Interviewer: The surface this nanobody covers on the bacterial protein TusB spans helices, strands and nearby loops.

The target sequence is MLHIVNKSPYERNSLESCLRLAAKGSKVLLIEDAVTAAVRDGAFAAKLGAALQQVEVYALVPDLAARGLKDRVLPGVRLVDYGGFVDLVAESNPVQSWL

The starting nanobody is QVQLVESGGGMVQPGGSLRLSCAASGFTSSPVLMSWVRRAPGKGPEWVSTIYGKYDDTSYADSVKGRFTISRDNAKNTLYLQMNSLKPEDTALYYCTAFTLEPPPGEPPRFLYWGQGTQVTVSS

The predicted pose of the binder on its target:
Amino acid sequence: MLHIVNKSPYERNSLESCLRLAAKGSKVLLIEDAVTAAVRDGAFAAKLGAALQQVEVYALVPDLAARGLKDRVLPGVRLVDYGGFVDLVAESNPVQSWL
Amino acid sequence: QVQLVESGGGMVQPGGSLRLSCAASGFTSSPVLMSWVRRAPGKGPEWVSTIYGKYDDTSYADSVKGRFTISRDNAKNTLYLQMNSLKPEDTALYYCTAFTLEPPPGEPPRFLYWGQGTQVTVSS
């Protein structure tokens, strides 16, 4: 199962809700402002780090780069470019968005 | 219902140009991401180019950079690929893809859509 989150955890609770409800072994893809959750010194880093024990977390590189965050990503978060984005969504079933 | 319909493929000599179009319909809002993906004979899919987000940020595979230009016209819901300086290795079936965060109703909801593809053949 792939969960897709686009809102910052500092604006919405959708990422927290996603992580609480996601089954072990699920995949979580962070796009747009949600990539700010993956910053290793950010306020959400402890919660995301704990979630990495249960789920695979991916962040879209162009969104990280646009925010100057590419070299500040929490260890364990996997990075995808646009091709990897398309592949990940195409090979996943089911897919769920969290707006 | 969502549809993606590609057109503009054909046969062209090396060094020639083609412009592919992809007409999109049935989306509630403009797709977040649209891409061109190609499949050469006997090969797996290869990502070519993407246009992303509300600012239409663009990116290209190294093999096409400087030769291909992706664009879209949101008023016409149409994606384009301008292909210049075509080479035999560009021969492939070219697919339009679109990703939305707001899929039309359905179970399971479908977030990624593909067209049928349009054939490009670059040959002497």
């Amino acid at each position: 199962m792939l969960h897709i989150v686009n809102k910052s955890p500092y604006e919405r609770n959708s990422l927290e809700s996603c992580l609480r409800l996601a089954a072990k072994g699920s995949k979580v893809l962070l796009i747009e402002d949600a990539v700010t959750a993956a910053v290793r010194d950010g306020a959400f880093a402890a919660k995301l780090g704990a979630a990495l024990q249960q789920v695979e977390v991916y962040a879209l590189v162009p969104d990280l780069a646009a925010r100057g965050l590419k070299d500040r990503v929490l260890p364990g978060v996997r990075l995808v470019d646009y091709g990897g984005f398309v592949d990940l969504v195409a090979e996943s079933n089911p897919v769920q968005s969290w707006l | 219902q969502v549809q993606l319909v590609e057109s503009g493929g054909g046969m062209v000599q090396p060094g020639g140009s083609l412009r592919l179009s992809c007409a999109a319909s049935g989306f509630t809002s403009s797709p977040v991401l649209m891409s061109w993906v190609r499949r050469a004979p006997g090969k797996g899919p290869e990502w070519v180019s993407t246009i992303y987000g509300k600012y239409d940020d663009t990116s290209y595979a190294d093999s096409v950079k400087g030769r291909f230009t992706i664009s879209r016209d949101n008023a016409k819901n149409t994606l384009y690929l301008q292909m210049n300086s075509l080479k035999p290795e560009d021969t492939a079936l070219y697919y339009c893809t679109a990703f939305t965060l707001e899929p039309p109703p359905g179970e399971p909801p479908r977030f990624l859509y593909w067209g049928q593809g349009t054939q490009v053949t670059v040959s002497s």

How do they meet?

Designer: CDR1, CDR2 and framework Trp47 surround target Tyr82, while CDR3 covers a largely hydrophobic patch including target Ile4, Phe85 and Val89. Numbering is sequential along each chain, not an antibody scheme, and residues are the binder's unless labelled as the target's. All structures and outcomes here are a model's predictions, plausible but unverified by experiment.

Interviewer: Does the first step, L33W with S59M, weaken predicted binding?

Designer: Yes, it does. In CDR1, Leu33 touches target Tyr82 and Phe85. Tryptophan trades the tyrosine for target Val86 and Val89, perhaps because of its bulk. Met59 in CDR2 still meets target Tyr82. We carry forward only improvements, so the start remains the running best.

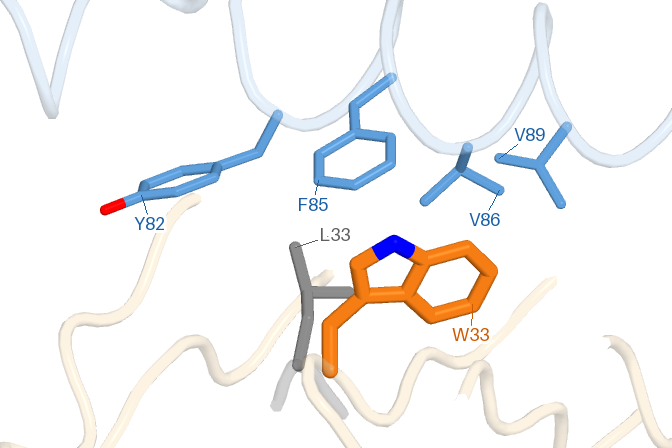
L33W near target Tyr82, Phe85, Val86 and Val89, with the old side chain gray, the new orange and target residues blue. The close-ups each come from a single predicted structure, whose polar contacts are dashed; only those that persist from model to model count as bonds in the text.

Interviewer: Is the V32D, D57N, S59R, F111G variant worse than the running best?

Designer: Yes, it's predicted to be far worse, with no reliable placement. Glycine removes the CDR3 ring lying against target Val95, Gln96 and Ser97, but the CDR1 and CDR2 mutations near target Glu32 and Tyr82 could also be responsible.

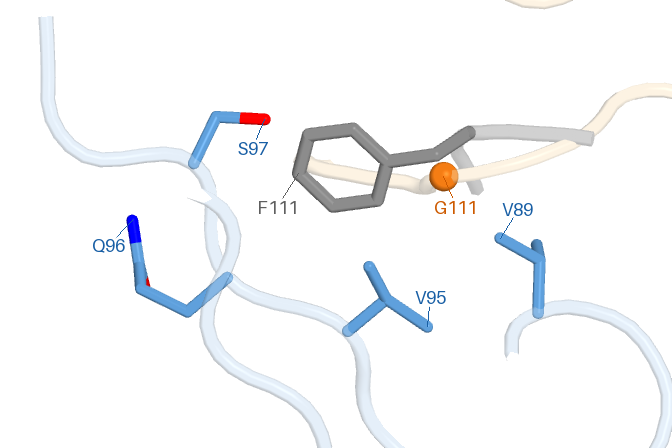
F111G near target Val95, Gln96 and Ser97.

Interviewer: Can you tell me whether T50K with F111L improves or worsens the prediction?

Designer: It worsens it greatly, leaving the pose uncertain. Thr50 in CDR2 rests against target Tyr82, where a long, charged lysine may not fit, though Phe111 also loses its ring.

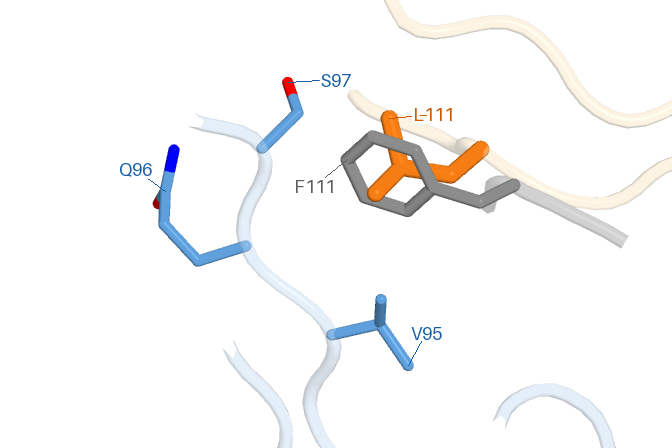
F111L near target Val95, Gln96 and Ser97.

Interviewer: Rank the K54L, P104D, P109G, R110K variant against the running best.

Designer: The running best is predicted to bind more strongly. Only position 109 even grazes the target, at its Val95, so direct contacts explain little. Elsewhere, Leu33 loses target Tyr82.

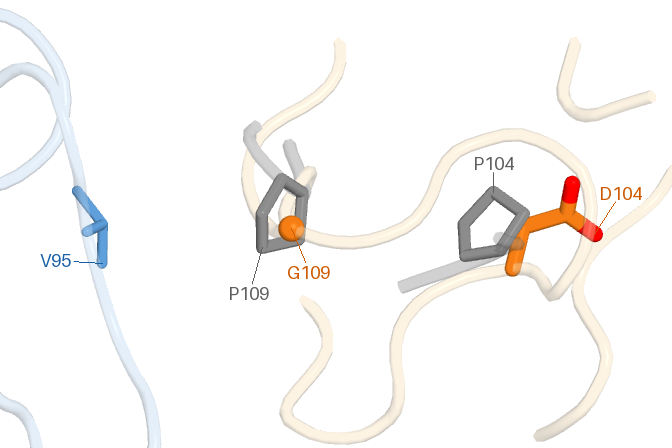
P109G and P104D, shown with target Val95.

Interviewer: Does Y52K with K54L weaken predicted binding?

Designer: No, it looks unaffected. In CDR2, Tyr52 touches target Leu60, Asp63 and Tyr82, hydrogen-bonding to the aspartate. Lysine keeps target Tyr82 and forms a salt bridge to that aspartate, possibly offsetting the lost packing. Position 54 makes no lasting contact either way.

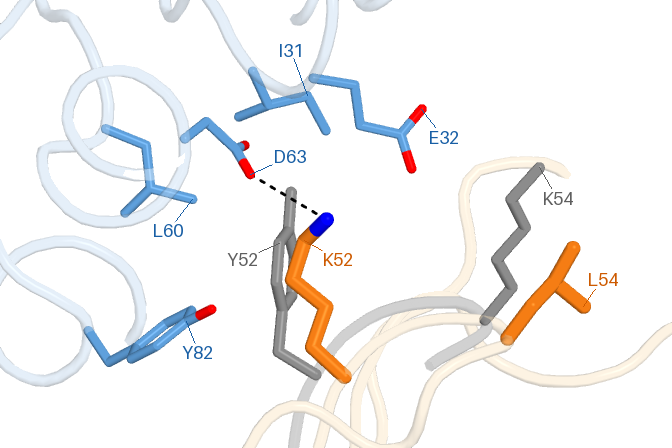
Y52K and K54L, with target Leu60, Asp63 and Tyr82.

Interviewer: Is the P104D, P109G variant worse than the running best?

Designer: Yes, it's predicted to be worse. Neither position gains a contact, and Leu101 loses target Ile31. Prolines restrict the backbone, so removing both might loosen CDR3.

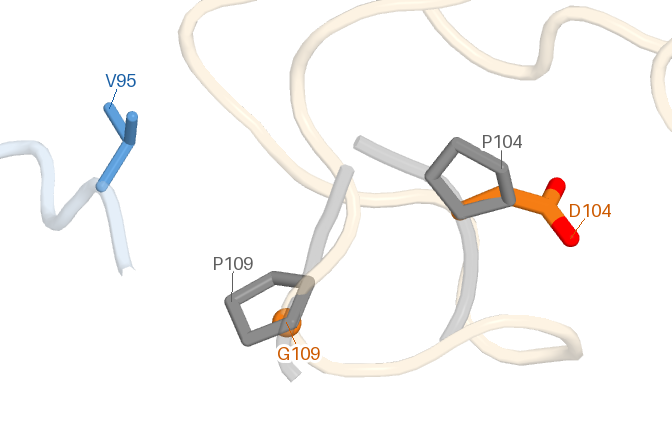
P109G and P104D, shown with target Val95.

Interviewer: Does S35H with F99Y improve or worsen modelled binding?

Designer: It worsens it sharply, and no dependable pose emerges. Phe99 in CDR3 nestles among target Ile4, Phe85 and Val89, where burying a hydroxyl could be costly. His35 in CDR1 might also crowd target Val86.

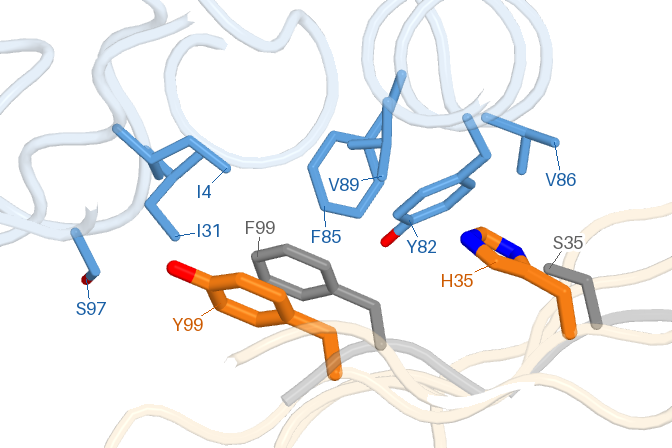
F99Y and S35H, with target Ile4, Phe85, Val86 and Val89.

Interviewer: Rank Y52H with S59M against the running best.

Designer: The running best is predicted to be far stronger, and the variant has no settled pose. Both original residues touch target Tyr82, and the shorter histidine may fail to reach target Asp63.

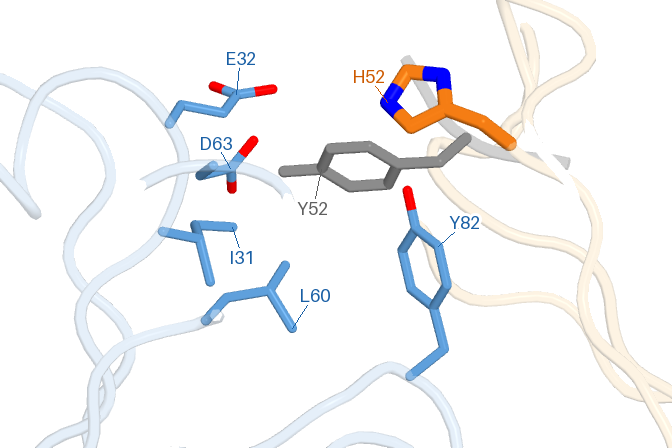
Y52H near target Leu60, Asp63 and Tyr82.

Interviewer: Does L33T with F99E weaken predicted binding?

Designer: Yes, severely, and the model cannot place the binder reliably. Two hydrophobic neighbours of target Phe85 become polar, and glutamate would probably bury an unpaired charge.

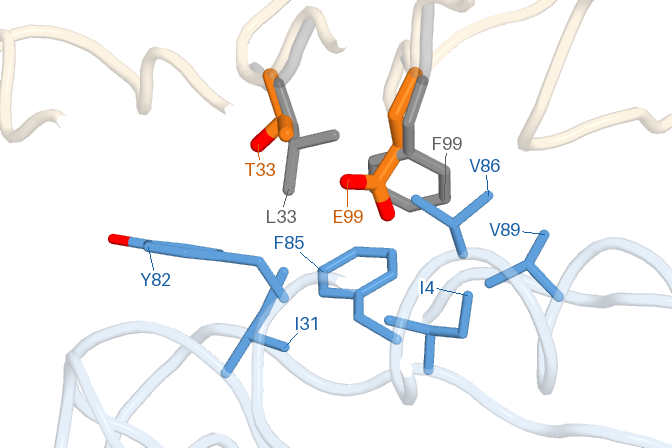
F99E and L33T laid onto the earlier pose, with target Ile4, Tyr82 and Phe85.

Interviewer: Is the Y52R, K54L, P109G, R110K variant worse than the running best?

Designer: No, it's predicted to be better, and becomes the running best. Arg52 gives up target Leu60 but forms a salt bridge with target Asp63, and both packs against and hydrogen-bonds to target Tyr82. Its broad guanidinium group suits several partners at once. The other three mutations make little contact, though their effects aren't separated.

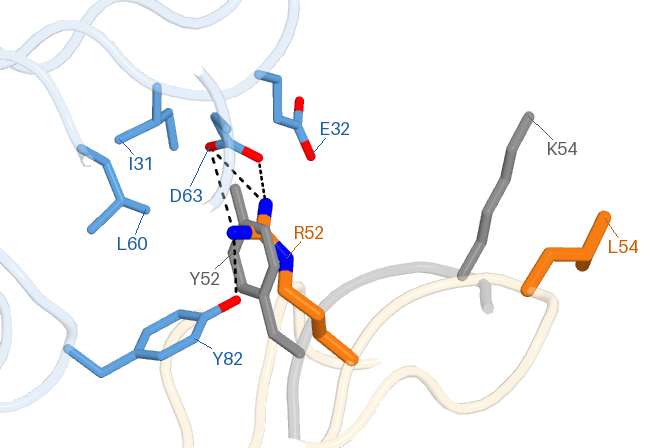
Y52R and K54L, with target Leu60, Asp63 and Tyr82.

Interviewer: Do F99Y, L101I, F111Y and L112Y together improve or worsen the prediction?

Designer: They worsen it greatly, apparently by disturbing CDR3's fit. Position 99 trades target Phe85 and Val89 for target Ile31, and 112 trades target Ala90 for target Phe85. Position 101 keeps only target Leu99, and 111 only target Ser97.

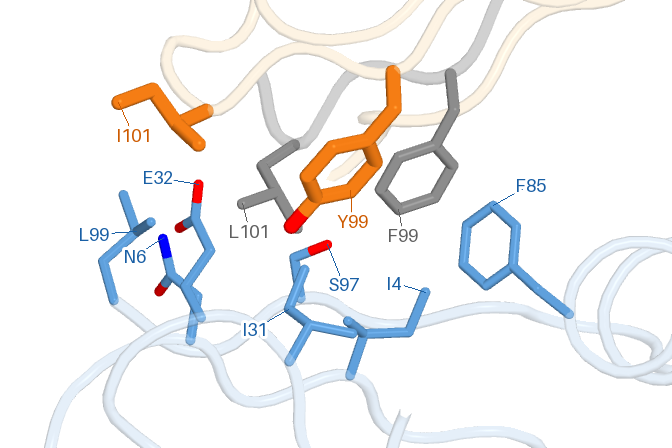
F99Y and L101I, with target Ile4, Ile31, Phe85 and Leu99.

Interviewer: Rank V32Y with Y55N against the running best.

Designer: The variant appears stronger in the model, so both mutations stay. In CDR1, Val32 only brushes target Glu32. Tyrosine hydrogen-bonds to it and reaches target Ile31 and Phe85, plausibly suiting this partly polar, partly oily spot. Asn55 makes no stable contact, but nearby Asp57 now packs against and hydrogen-bonds to target Tyr82.

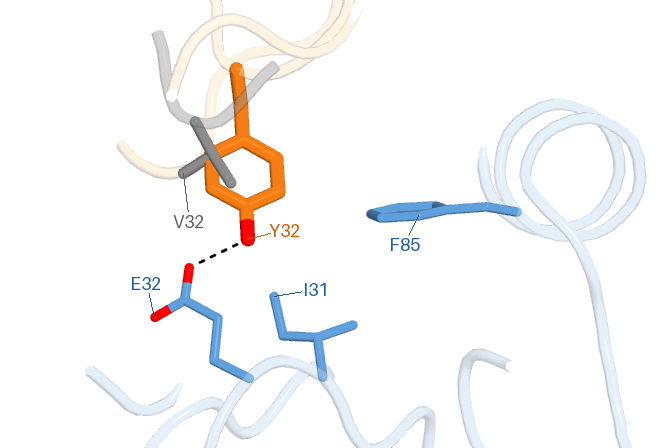
V32Y near target Ile31, Glu32 and Phe85.

Interviewer: Does D57F with L101Y weaken predicted binding?

Designer: Yes, drastically, with no trustworthy pose. Phenylalanine's side chain cannot hydrogen-bond to target Tyr82, and tyrosine may be too large for Leu101's place against target Ile31 and Leu99.

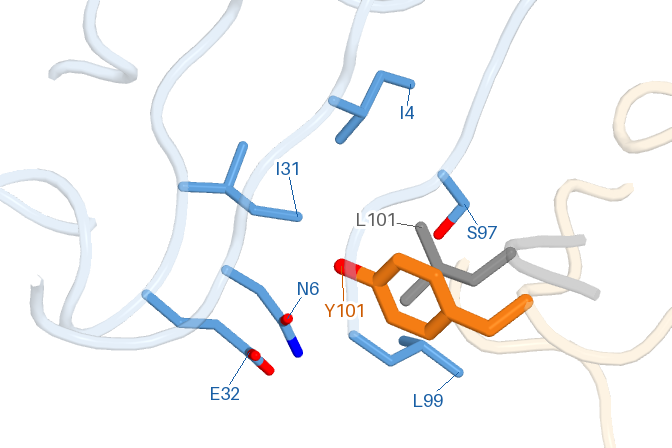
L101Y near target Ile31, Ser97 and Leu99.

Interviewer: Is the Y32V, R52K variant worse than the running best?

Designer: Yes, far worse in the model. Lysine keeps the salt bridge to target Asp63, but positions 52 and 57 both lose target Tyr82, and valine gives up Tyr32's packing and hydrogen bond. The charge pair alone seems insufficient.

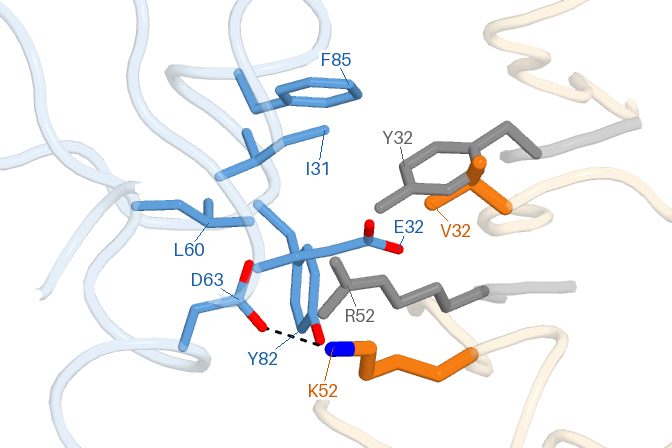
R52K and Y32V, with target Glu32, Asp63, Tyr82 and Phe85.

Interviewer: Can you tell me whether F99R with L112Y improves or worsens modelled binding?

Designer: It worsens it greatly, leaving the placement unresolved. Arginine brings charge into Phe99's hydrophobic site, and tyrosine may fit poorly where Leu112 meets target Val89 and Ala90.

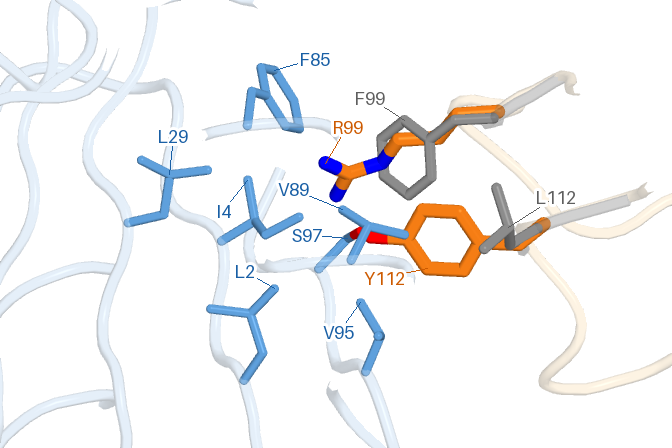
L112Y and F99R laid onto the earlier pose, with target Ile4, Phe85 and Val89.

Interviewer: Rank R52Y with L54K against the running best.

Designer: The running best is predicted to bind far more strongly. Tyr52 still touches target Tyr82 but cannot form the salt bridge, and Asp57 loses its hold. Tyr32's hydrogen bond switches from target Glu32 to target Asp63. Position 54 stays peripheral, suggesting that Arg52 helps organize this network.

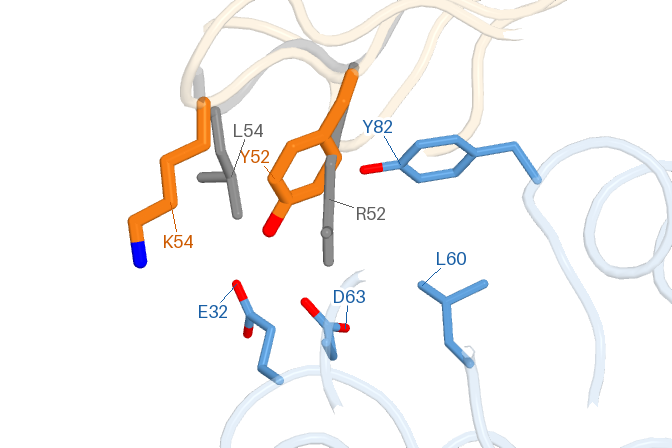
R52Y and L54K, with target Glu32, Asp63 and Tyr82.

Interviewer: Does D57K with L101M weaken predicted binding?

Designer: Yes, by a wide margin. Methionine keeps leucine's contacts and adds target Ile4 and Asn6, but Lys57 leaves target Tyr82 and Tyr32 loses target Phe85. Extra contacts in one place don't guarantee a better design.

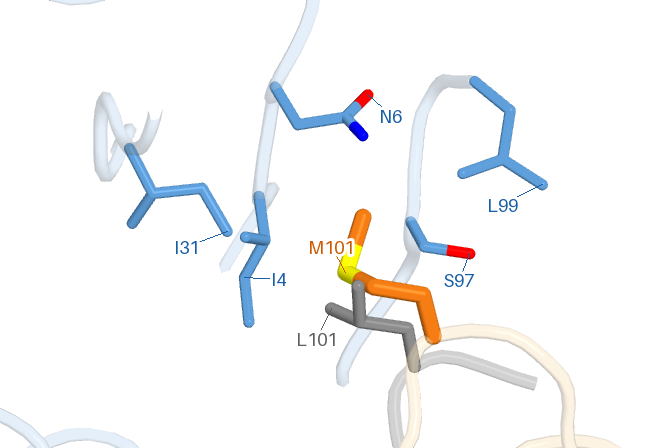
L101M near target Ile4, Asn6, Ile31, Ser97 and Leu99.

Interviewer: Is the R52Q, L101V variant worse than the running best?

Designer: Yes, it's predicted to be much worse. Neutral glutamine still touches target Tyr82 but loses arginine's salt bridge and hydrogen bond. Valine, probably too short, only skims target Ile31 and Leu99.

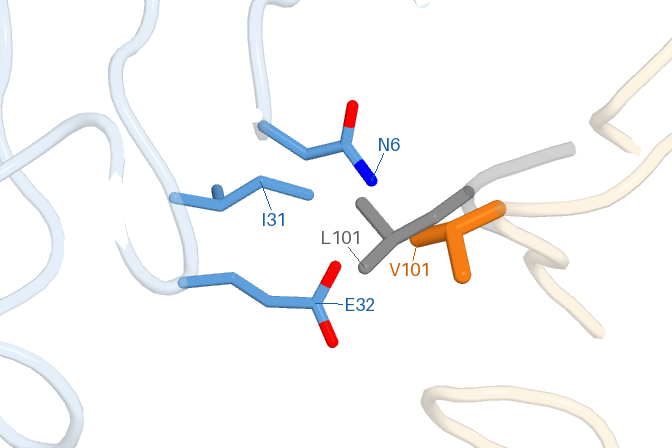
L101V, with the old binder laid onto the new pose, near target Asn6, Ile31 and Glu32.

Interviewer: Does P108E with F111P improve or worsen modelled binding?

Designer: It improves it, and both mutations are kept. Pro111 touches target Val95 as phenylalanine does, while Glu108 has no steady partner. Gly109 gains a backbone-to-backbone hydrogen bond with target Val95, and Leu101 loses its bond to target Ser97. Relocating the proline may reshape CDR3 to suit that strand.

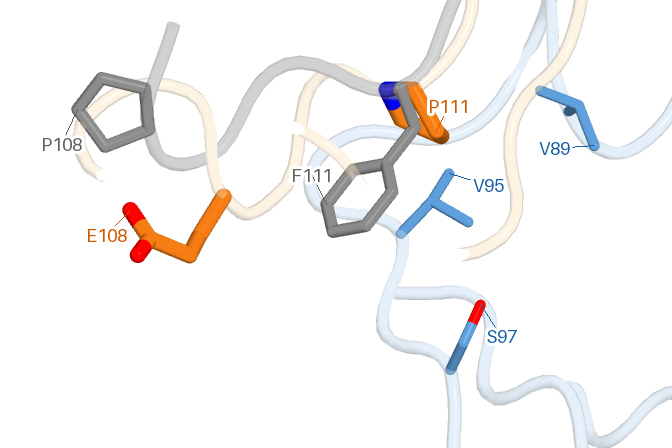
F111P and P108E, with target Val89, Val95 and Ser97.

Interviewer: Which design is best overall?

Designer: That last variant, carrying V32Y, Y52R, K54L, Y55N, P108E, P109G, R110K and F111P. It's predicted to be far better than the start, with a confidently modelled interface.

Its sequence is QVQLVESGGGMVQPGGSLRLSCAASGFTSSPYLMSWVRRAPGKGPEWVSTIRGLNDDTSYADSVKGRFTISRDNAKNTLYLQMNSLKPEDTALYYCTAFTLEPPPGEEGKPLYWGQGTQVTVSS

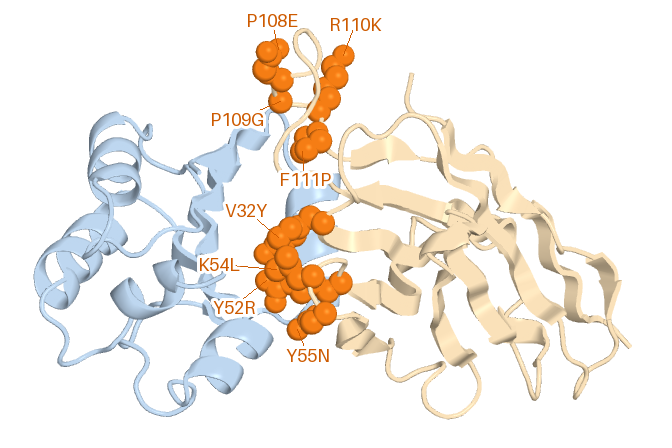
The final complex, target pale blue and binder pale orange, with side chains that differ from the start as orange spheres.

Interviewer: What does this target want from a binder?

Designer: Mutations come in groups here, so individual roles are inferred. The predictions favor enclosing target Tyr82 with Leu33, Trp47, Thr50, Asp57 and Ser59, with arginine at 52 linking it to target Asp63. At 32 they favor tyrosine, offering a ring to target Ile31 and Phe85 and a hydrogen bond to target Glu32.

In CDR3, they favor phenylalanine at 99 and leucines at 101 and 112 on the hydrophobic patch, with Gly109 and Pro111 against target Val95. They disfavor polar or charged groups at 99, extra bulk at 33 or 50, reshaping Leu101, and giving up the polar bonds at 52 and 57.